Researcher: The target is a putative transglycosylase from a viral metagenome.

Target sequence: MDGRIKIVFILGIAFAAYKVSRASAYENVRAVIDVAKANHPIVSDIPSGLVLGLILQESGGNPNATGAAGEYGLMQIMPGTWDYVTGKYGLNYAGLQYESYQNVVVGMYYLVDVRNDIDGFSWIDAIQAYNLGASGFKQGRRNWPYFFGVIKKWIMA

Starting binder sequence: MSEEEFYSEEVRRAIAEARLRARARAFAEAFGIRDLEELDRAFTERLEELREKFGGNEDAEEVIRQYEIYKEVVSEVLEEKKKEAEEEE

Predicted starting complex, target first:
């Protein structure tokens, strides 16, 4: 086998393994969402696909992602938001910001919190408020590129 | 003999669209009437933007077609839920 053909063949195998690894990670995230909804009634009404779409939009499914402003993990939770949500809802998760389960739980709580703060009825508006904060959304700000990113990831996942 | 000899580009496109419609339907079923109305407006406005900016561009036509499918499916589910709500009254 020619050395150039070997390299192309090896790269093809690595790409296929990458795609299989991503599919397995999606199944793990879905399981985390299901367990979170079973253990936390306040977040149980969030459409699971919405949570998955947010995770893919925020981190691409990387539990170790750190944003430019110090955002934590799968759902890219701001440090101040983490402290606010864990304090408000009594979640004893200190030091667990990058643990997939605890990060997703806190992100789901935040999504419910901002939805309730803006009007309590729309998951569509809650997507915008997750990104902008409830205050930014109520001031009339919108982030349509972010919104369509989440929707597309939900549909395509 | 290749699989391409058994499938026209038209047939392959139709299969891909059917798969996308199934995914879009699963997505739309997650929402109530109010959210579906908002989605319908959002997709309509997005389509107007894409057509104005990229209409006639062959590379963009696939993306435009995807959003057309999203809107078509959202509109269908919205009408079904409105009909169901009327029957419950």
């Amino acid at each position: 086998m020619d050395g150039r053909i070997k390299i192309v063949f090896i790269l093809g195998i690595a790409f296929a393994a990458y795609k299989v690894s991503r599919a397995s990670a999606y199944e793990n995230v879905r399981a985390v969402i299901d367990v979170a909804k079973a253990n936390h009634p306040i977040v149980s009404d969030i459409p699971s696909g919405l949570v998955l779409g947010l995770i893919l939009q925020e981190s691409g499914g990387n539990p170790n992602a750190t944003g430019a402003a110090g955002e934590y993990g799968l759902m890219q939770i701001m440090p101040g938001t983490w402290d606010y949500v864990t304090g408000k809802y009594g979640l004893n998760y200190a030091g667990l910001q990058y643990e997939s389960y605890q990060n997703v739980v806190v992100g789901m709580y935040y999504l419910v919190d901002v939805r309730n703060d803006i009007d309590g009825f729309s998951w569509i508006d809650a997507i915008q408020a997750y990104n902008l904060g409830a205050s930014g959304f109520k001031q009339g700000r919108r982030n349509w590129p972010y919104f369509f990113g989440v929707i597309k990831k939900w549909i395509m996942a | 003999m290749s699989e391409e000899e058994f499938y026209s580009e038209e047939v392959r496109r139709a299969i891909a669209e059917a798969r996308l419609r199934a995914r879009a339907r699963a997505f739309a079923e997650a929402f109530g009437i109010r959210d579906l109305e908002e989605l319908d407006r959002a997709f309509t406005e997005r389509l107007e933007e894409l057509r104005e900016k990229f209409g006639g561009n062959e590379d963009a036509e696939e993306v435009i077609r995807q959003y057309e499918i999203y809107k078509e499916v959202v509109s269908e589910v919205l009408e079904e839920k409105k009909k169901e709500a009327e029957e419950e009254e």

Modeller: All structures and binding effects here are model predictions, not experimental findings.

Researcher: What is your best estimate of whether the binder edit A42E strengthens, weakens or preserves binding?

Modeller: It weakens it greatly, by this estimate. Ala42, in the binder's third helix, rests against the target's Phe148. Glutamate touches the target's Trp144 instead, while binder Leu39 picks up target Phe147. A longer, charged side chain probably fits poorly among these aromatic rings, where shedding its water is costly. The starting design remains the baseline.

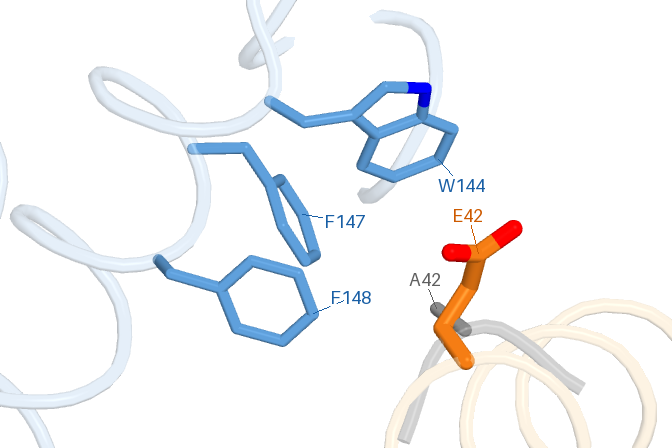
A42E beside target Trp144, Phe147 and Phe148, with the old side chain gray, the new one orange and target residues blue. Here and below, any dashes link polar atoms that lie close in one sampled model; the text follows the consensus of the predictions, so the two can differ.

Researcher: Would the F27M mutant bind less well than the baseline?

Modeller: No, it is predicted to bind better. In the binder's second helix, methionine covers the same target residues as phenylalanine: Ile151, Trp154 and Ile155. Elsewhere, binder Phe31 and Asp35 reach target Trp123, and Asp35 adds a hydrogen bond to the backbone of target Ile124, though binder Phe43 loses target Ile151. A flexible hydrophobic chain may let the neighbouring residues settle better than a rigid ring does. F27M joins the baseline.

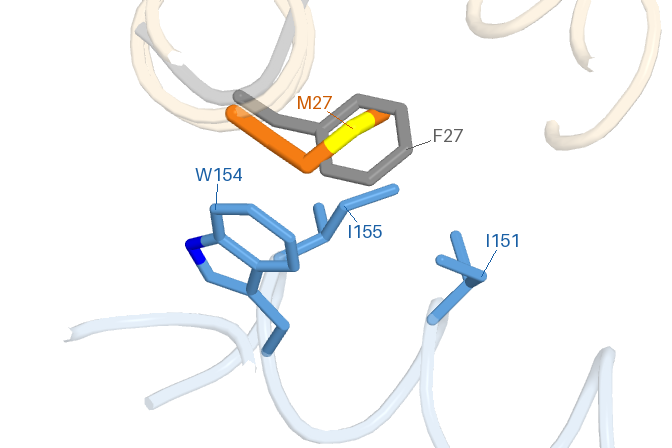
F27M with target Ile151, Trp154 and Ile155.

Researcher: Will the target be bound less tightly after M27I?

Modeller: Yes, far less tightly, the model predicts. Met27 lies against the target's Ile151, Trp154 and Ile155, but with isoleucine the binder cannot be placed reliably. Phenylalanine and methionine both reach farther and neither branches next to the backbone, so shape probably matters here as well as hydrophobicity. Met27 stays.

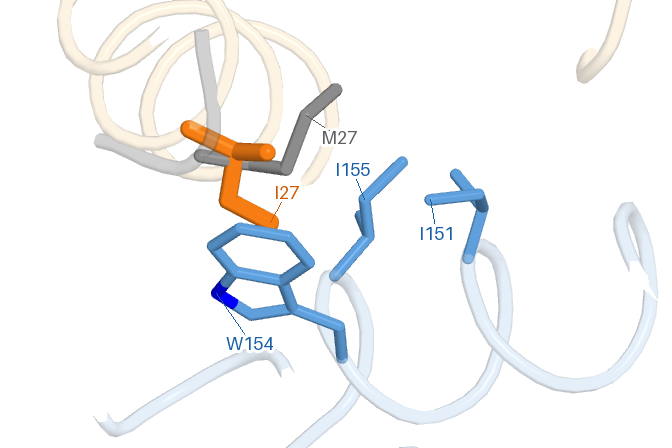
M27I with target Ile151, Trp154 and Ile155.

Researcher: Is the Y70P mutant expected to keep, gain or lose binding?

Modeller: It is likely to keep it. Position 70, in the binder's fourth helix, touches the target's Ile155 as either tyrosine or proline, although binder Arg23 loses its hydrogen bond to the backbone of target Ala157. Proline usually strains a helix, and the contacts don't explain why it is tolerated. The baseline keeps Tyr70.

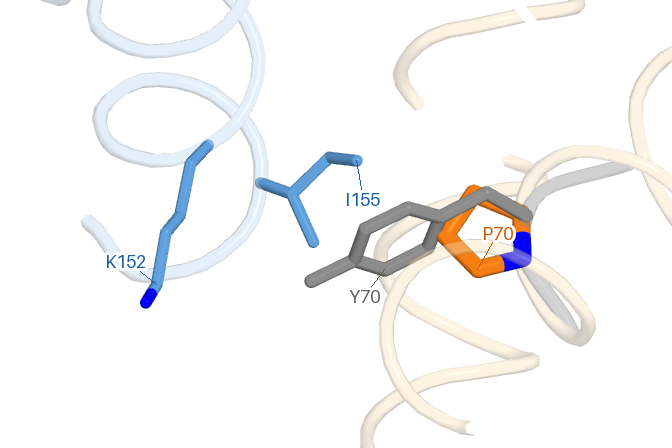
Y70P with target Lys152 and Ile155.

Researcher: Does R23H/R34A/D35A/F43Y strengthen, weaken or preserve binding?

Modeller: It weakens it sharply, by this estimate, and no dependable binding arrangement emerges. In the baseline, binder Arg23 touches target Ile155 and hydrogen-bonds to the Ala157 backbone, while binder Arg34 and Phe43 meet target Phe121 and Phe148, respectively. Binder Asp35 hydrogen-bonds to target Ser122 and the backbone of Trp123 and Ile124. Alanine's side chain cannot make those bonds, a plausible cost, but no edit can be blamed alone. None is kept.

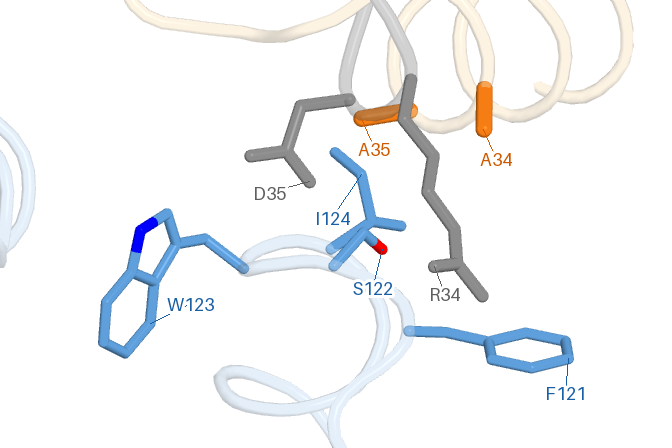
D35A and R34A with target Phe121, Ser122, Trp123 and Ile124.

Researcher: Would the Y7F mutant bind less well than the baseline?

Modeller: No, about as well, in the prediction. Position 7 lies in a loop near the start of the binder and makes no lasting target contact with either ring, so removing the hydroxyl presumably changes little. Tyr7 stays.

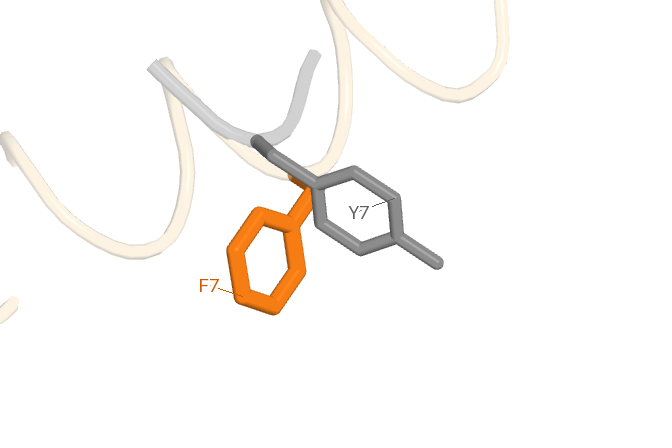
Y7F, with no target residue close enough to be drawn.

Researcher: Will the target be bound less tightly after Y67F?

Modeller: Yes, less tightly, according to the model. Tyr67, in the binder's fourth helix, sits against the target's Phe148 and Lys152, and so does phenylalanine. The hydroxyl may suit the polar surroundings of the lysine, but the unchanged contacts don't account for the loss. The baseline retains Tyr67.

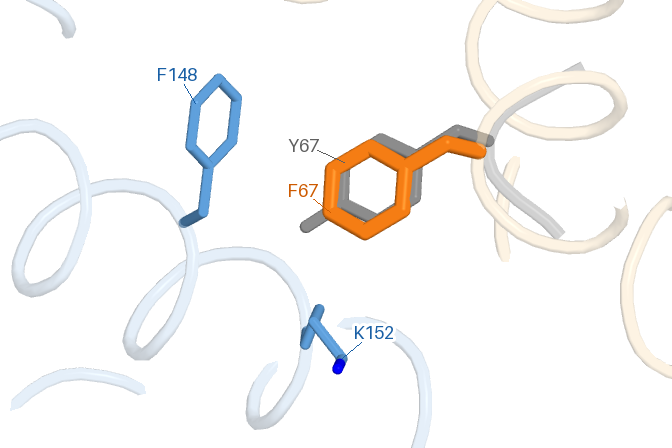
Y67F with target Phe148 and Lys152.

Researcher: Should I expect V11E/A22I/F31L/R46E to keep, gain or lose binding?

Modeller: It is likely to gain binding. Binder positions 11 and 22 have no steady hold on the target before or after. In the loop following the second helix, Leu31 keeps target Ile124 and Trp154 but gives up Trp123. Glu46, in the third helix, meets target Phe148 as arginine did.

Elsewhere, binder Arg23 gains target Met156, binder Ala24 gains target Ile155, and binder Leu39 gains target Ile151, while binder Ala30 loses target Trp154. The smaller leucine might allow a closer fit, though the edits' contributions can't be separated. All four enter the baseline.

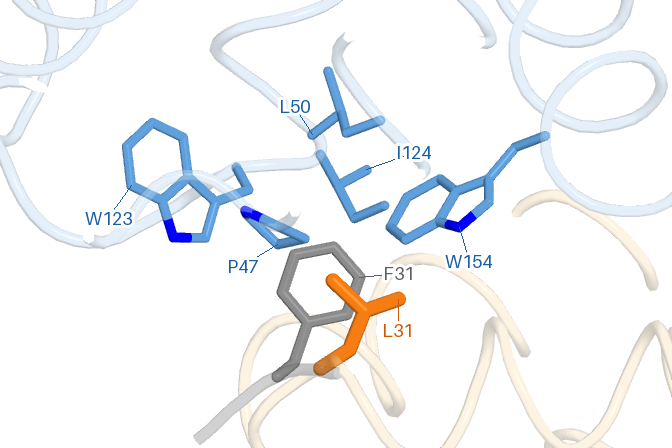
F31L with target Pro47, Leu50, Trp123, Ile124 and Trp154.

Researcher: What is your estimate for R23N/A24Y/E38H/V63Y: stronger, weaker or preserved binding?

Modeller: Much weaker, by this estimate, with no convincing placement of the binder. In the baseline, binder Arg23 hydrogen-bonds to the backbone of target Met156 and Ala157, and binder Ala24 touches target Ile155. Binder Glu38 hydrogen-bonds to target Ser122 but lies near the like charge of Asp125; binder Val63 has no regular contact. Asparagine may be too short at 23, or tyrosine too bulky at 24, but the cause is unresolved. The baseline stands.

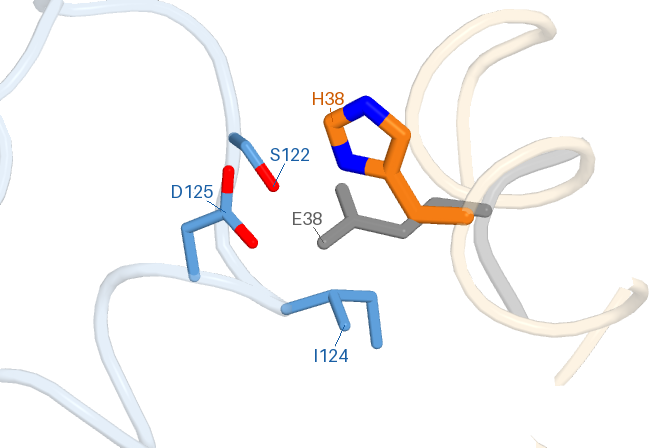
E38H with target Ser122, Ile124 and Asp125.

Researcher: Would F43W/Y70L bind less well than the baseline?

Modeller: Yes, it is predicted to bind far less well. Binder Trp43 keeps target Phe148 and adds Ile151, and binder Leu70 still touches target Ile155. However, the binder shifts: its Ala24 leaves target Ile155, and its Tyr67 leaves target Phe148 while gaining a hydrogen bond to Lys152. Since position 70 tolerates proline, I suspect tryptophan's bulk, though neither edit appears alone. Both are dropped.

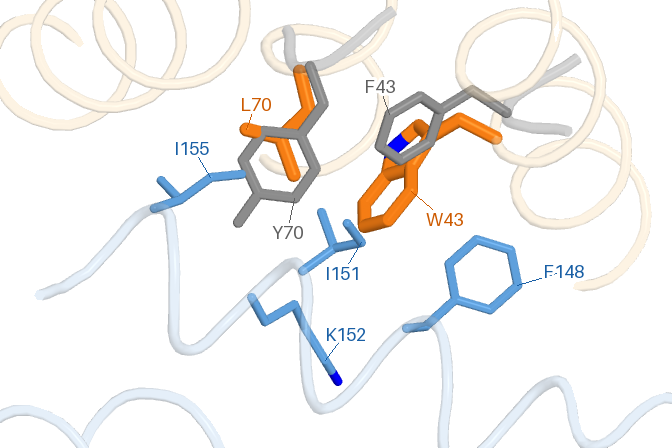
F43W and Y70L with target Phe148, Ile151, Lys152 and Ile155.

Researcher: Will the target be bound less tightly after R23V/A30N/R34A/E46Y?

Modeller: Yes, much less tightly in the model. Binder Val23 touches target Tyr18 and Ile155 but loses arginine's backbone hydrogen bonds. Asn30 gives up alanine's faint contact with target Pro47 and Trp154, Ala34 only grazes target Phe121 and Ser122, and Tyr46 spans target Trp144 and Phe148.

The binder moves, gaining contacts with target Ile10, Phe15 and Asp125. Meanwhile its Leu31 loses target Ile124, and its Asp35 loses the hydrogen bond to that residue's backbone. The new contacts seem not to repay the disturbed anchors, and none of these edits is kept.

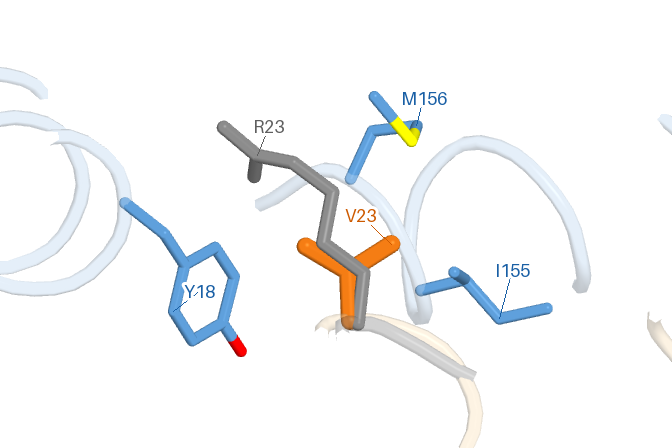
R23V with target Tyr18, Ile155 and Met156, the old binder laid onto the new pose.

Researcher: Is R19E/E38K expected to keep, gain or lose binding?

Modeller: It is likely to gain. Glu38, in the binder's third helix, places a negative charge near the target's Asp125. Lysine forms a salt bridge with that aspartate and lies along target Ser122 and Ile124. Binder Glu19 touches target Ala14, where arginine had no stable contact. Binder Tyr7 also reaches target Ile13, and binder Ala14 and Ile15 reach target Ile10. Turning repulsion into attraction is an appealing explanation, but the edits arrive together. Both join the baseline.

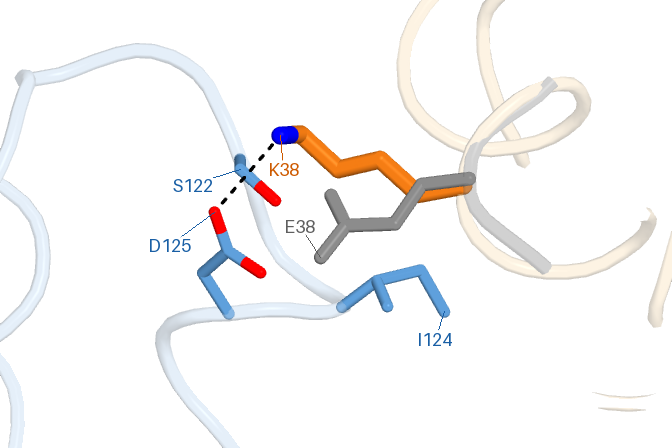
E38K with target Ser122, Ile124 and Asp125, the old binder laid onto the new pose.

Researcher: By your estimate, does E19F/R23W/A26M/K38M strengthen, weaken or preserve binding?

Modeller: It weakens it, by this estimate. Binder Met38 keeps lysine's neighbours but cannot form the salt bridge to target Asp125. Trp23 retains target Tyr18, Ile155 and Met156 and adds Lys19, yet loses the hydrogen bonds to Ser21 and the Met156 backbone. Phe19 moves from target Ala14 to Gly12 and Phe15, and Met26 loses alanine's light touch on target Tyr18. The binder's contacts with target Ile10 and Ile13 give way to Leu11. Extra hydrophobic surface probably fails to replace the polar bonds. The baseline is unchanged.

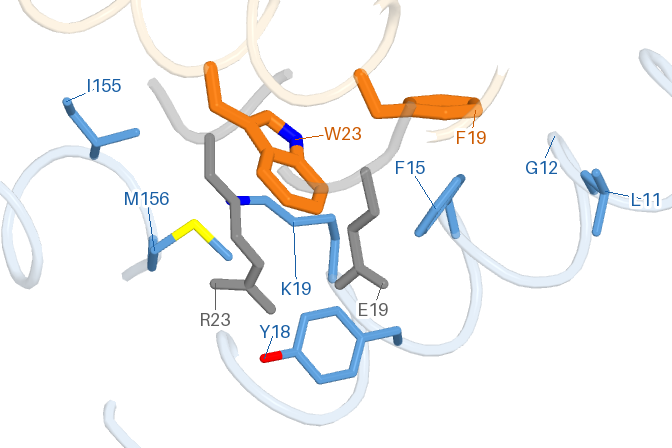
R23W and E19F with target Leu11, Gly12, Phe15, Tyr18, Lys19, Ile155 and Met156.

Researcher: Would the E19A mutant bind less well than the baseline?

Modeller: No, it is expected to bind about as well. Either residue, in the binder's second helix, touches the target's Ala14. Glutamate's charge therefore seems dispensable, which points toward Lys38 for the earlier gain, although removing Arg19 may also have helped. Glu19 stays.

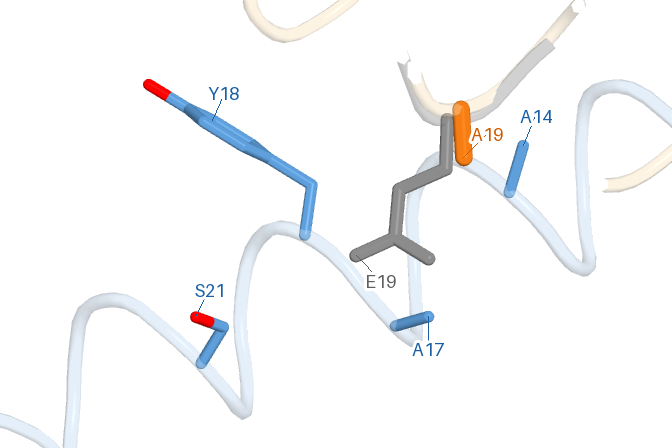
E19A with target Ala14, Ala17, Tyr18 and Ser21.

Researcher: Will the target be bound less tightly after Y7F/E46Q?

Modeller: No, about equally tightly, the model suggests. Binder Phe7 keeps target Ile13 and adds Phe9, binder Gln46 meets target Phe148 as glutamate does, and binder Phe43 regains target Ile151. Neither the hydroxyl at 7 nor the charge at 46 appears essential. Neither edit is carried forward.

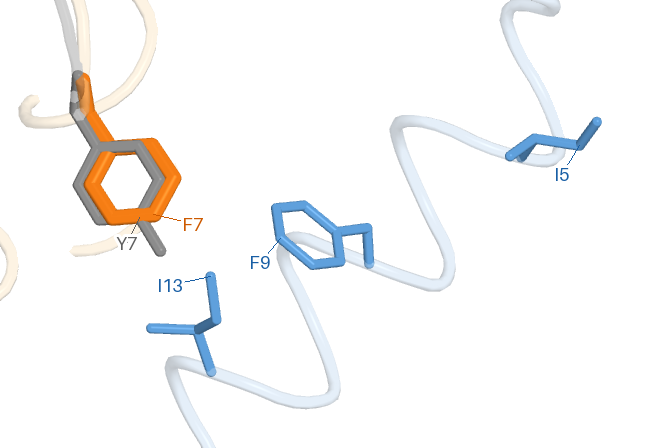
Y7F with target Ile5, Phe9 and Ile13.

Researcher: Is E11D/A14V/M27S/R34G expected to keep, gain or lose binding?

Modeller: It is likely to lose binding. Binder Asp11 gains a salt bridge to target Lys6 and touches Ile10, but binder Val14 only brushes Ile10, which alanine rested against. Ser27 hydrogen-bonds to target Trp154 while giving up methionine's contact with Ile155. Gly34 loses target Phe121, and binder Ala30 loses target Pro47, though Phe43 picks up target Ile151. Reduced hydrophobic cover and a helix-loosening glycine may outweigh the new polar bonds. These edits are left out.

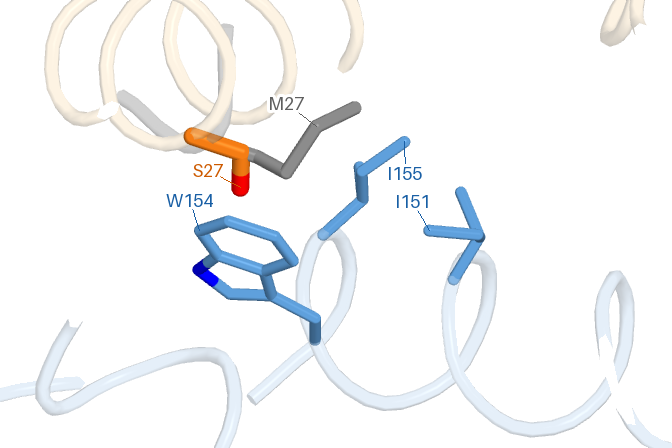
M27S with target Ile151, Trp154 and Ile155.

Researcher: Which design is best overall, and what does this target want from a binder?

Modeller: The best carries V11E/R19E/A22I/F27M/F31L/E38K/R46E. It is predicted to bind far better than the starting design, with a confidently modelled interface.

Final sequence: MSEEEFYSEEERRAIAEAELRIRARAMAEALGIRDLEKLDRAFTEELEELREKFGGNEDAEEVIRQYEIYKEVVSEVLEEKKKEAEEEE

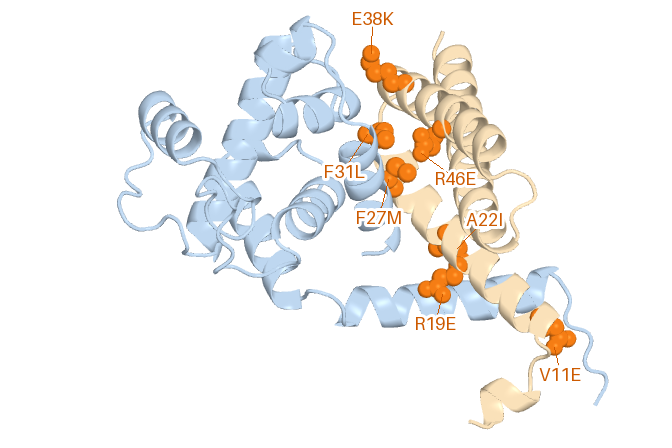
The final complex, with the target pale blue, the binder pale orange and side chains that differ from the start as orange spheres.

The predictions favor well-fitted hydrophobic cover of the target's last helix. Binder Met27 lies against target Trp154 and Ile155, Leu31 against Ile124 and Trp154, and Leu39 against Ile124, Phe147 and Ile151. Around target Phe148, they favor a small Ala42, an aromatic Phe43 and Tyr67 with its hydroxyl. Binder Ile15 and Ile22 extend the cover to the target's first helix.

They also favor polar anchors at the edges: binder Arg23 bonding to target Ser21 and the Met156 backbone, Asp35 to target Ser122 and the adjoining backbone, and Lys38 pairing with target Asp125. Support for these comes from combined edits, so their individual worth is uncertain. Binder positions 7, 19, 46 and 70 tolerate some change.

The clearest things to avoid are glutamate at 42, isoleucine at 27 and phenylalanine at 67. More tentatively, the predictions disfavor extra bulk at 43 and trading the polar anchors for more hydrophobic contact.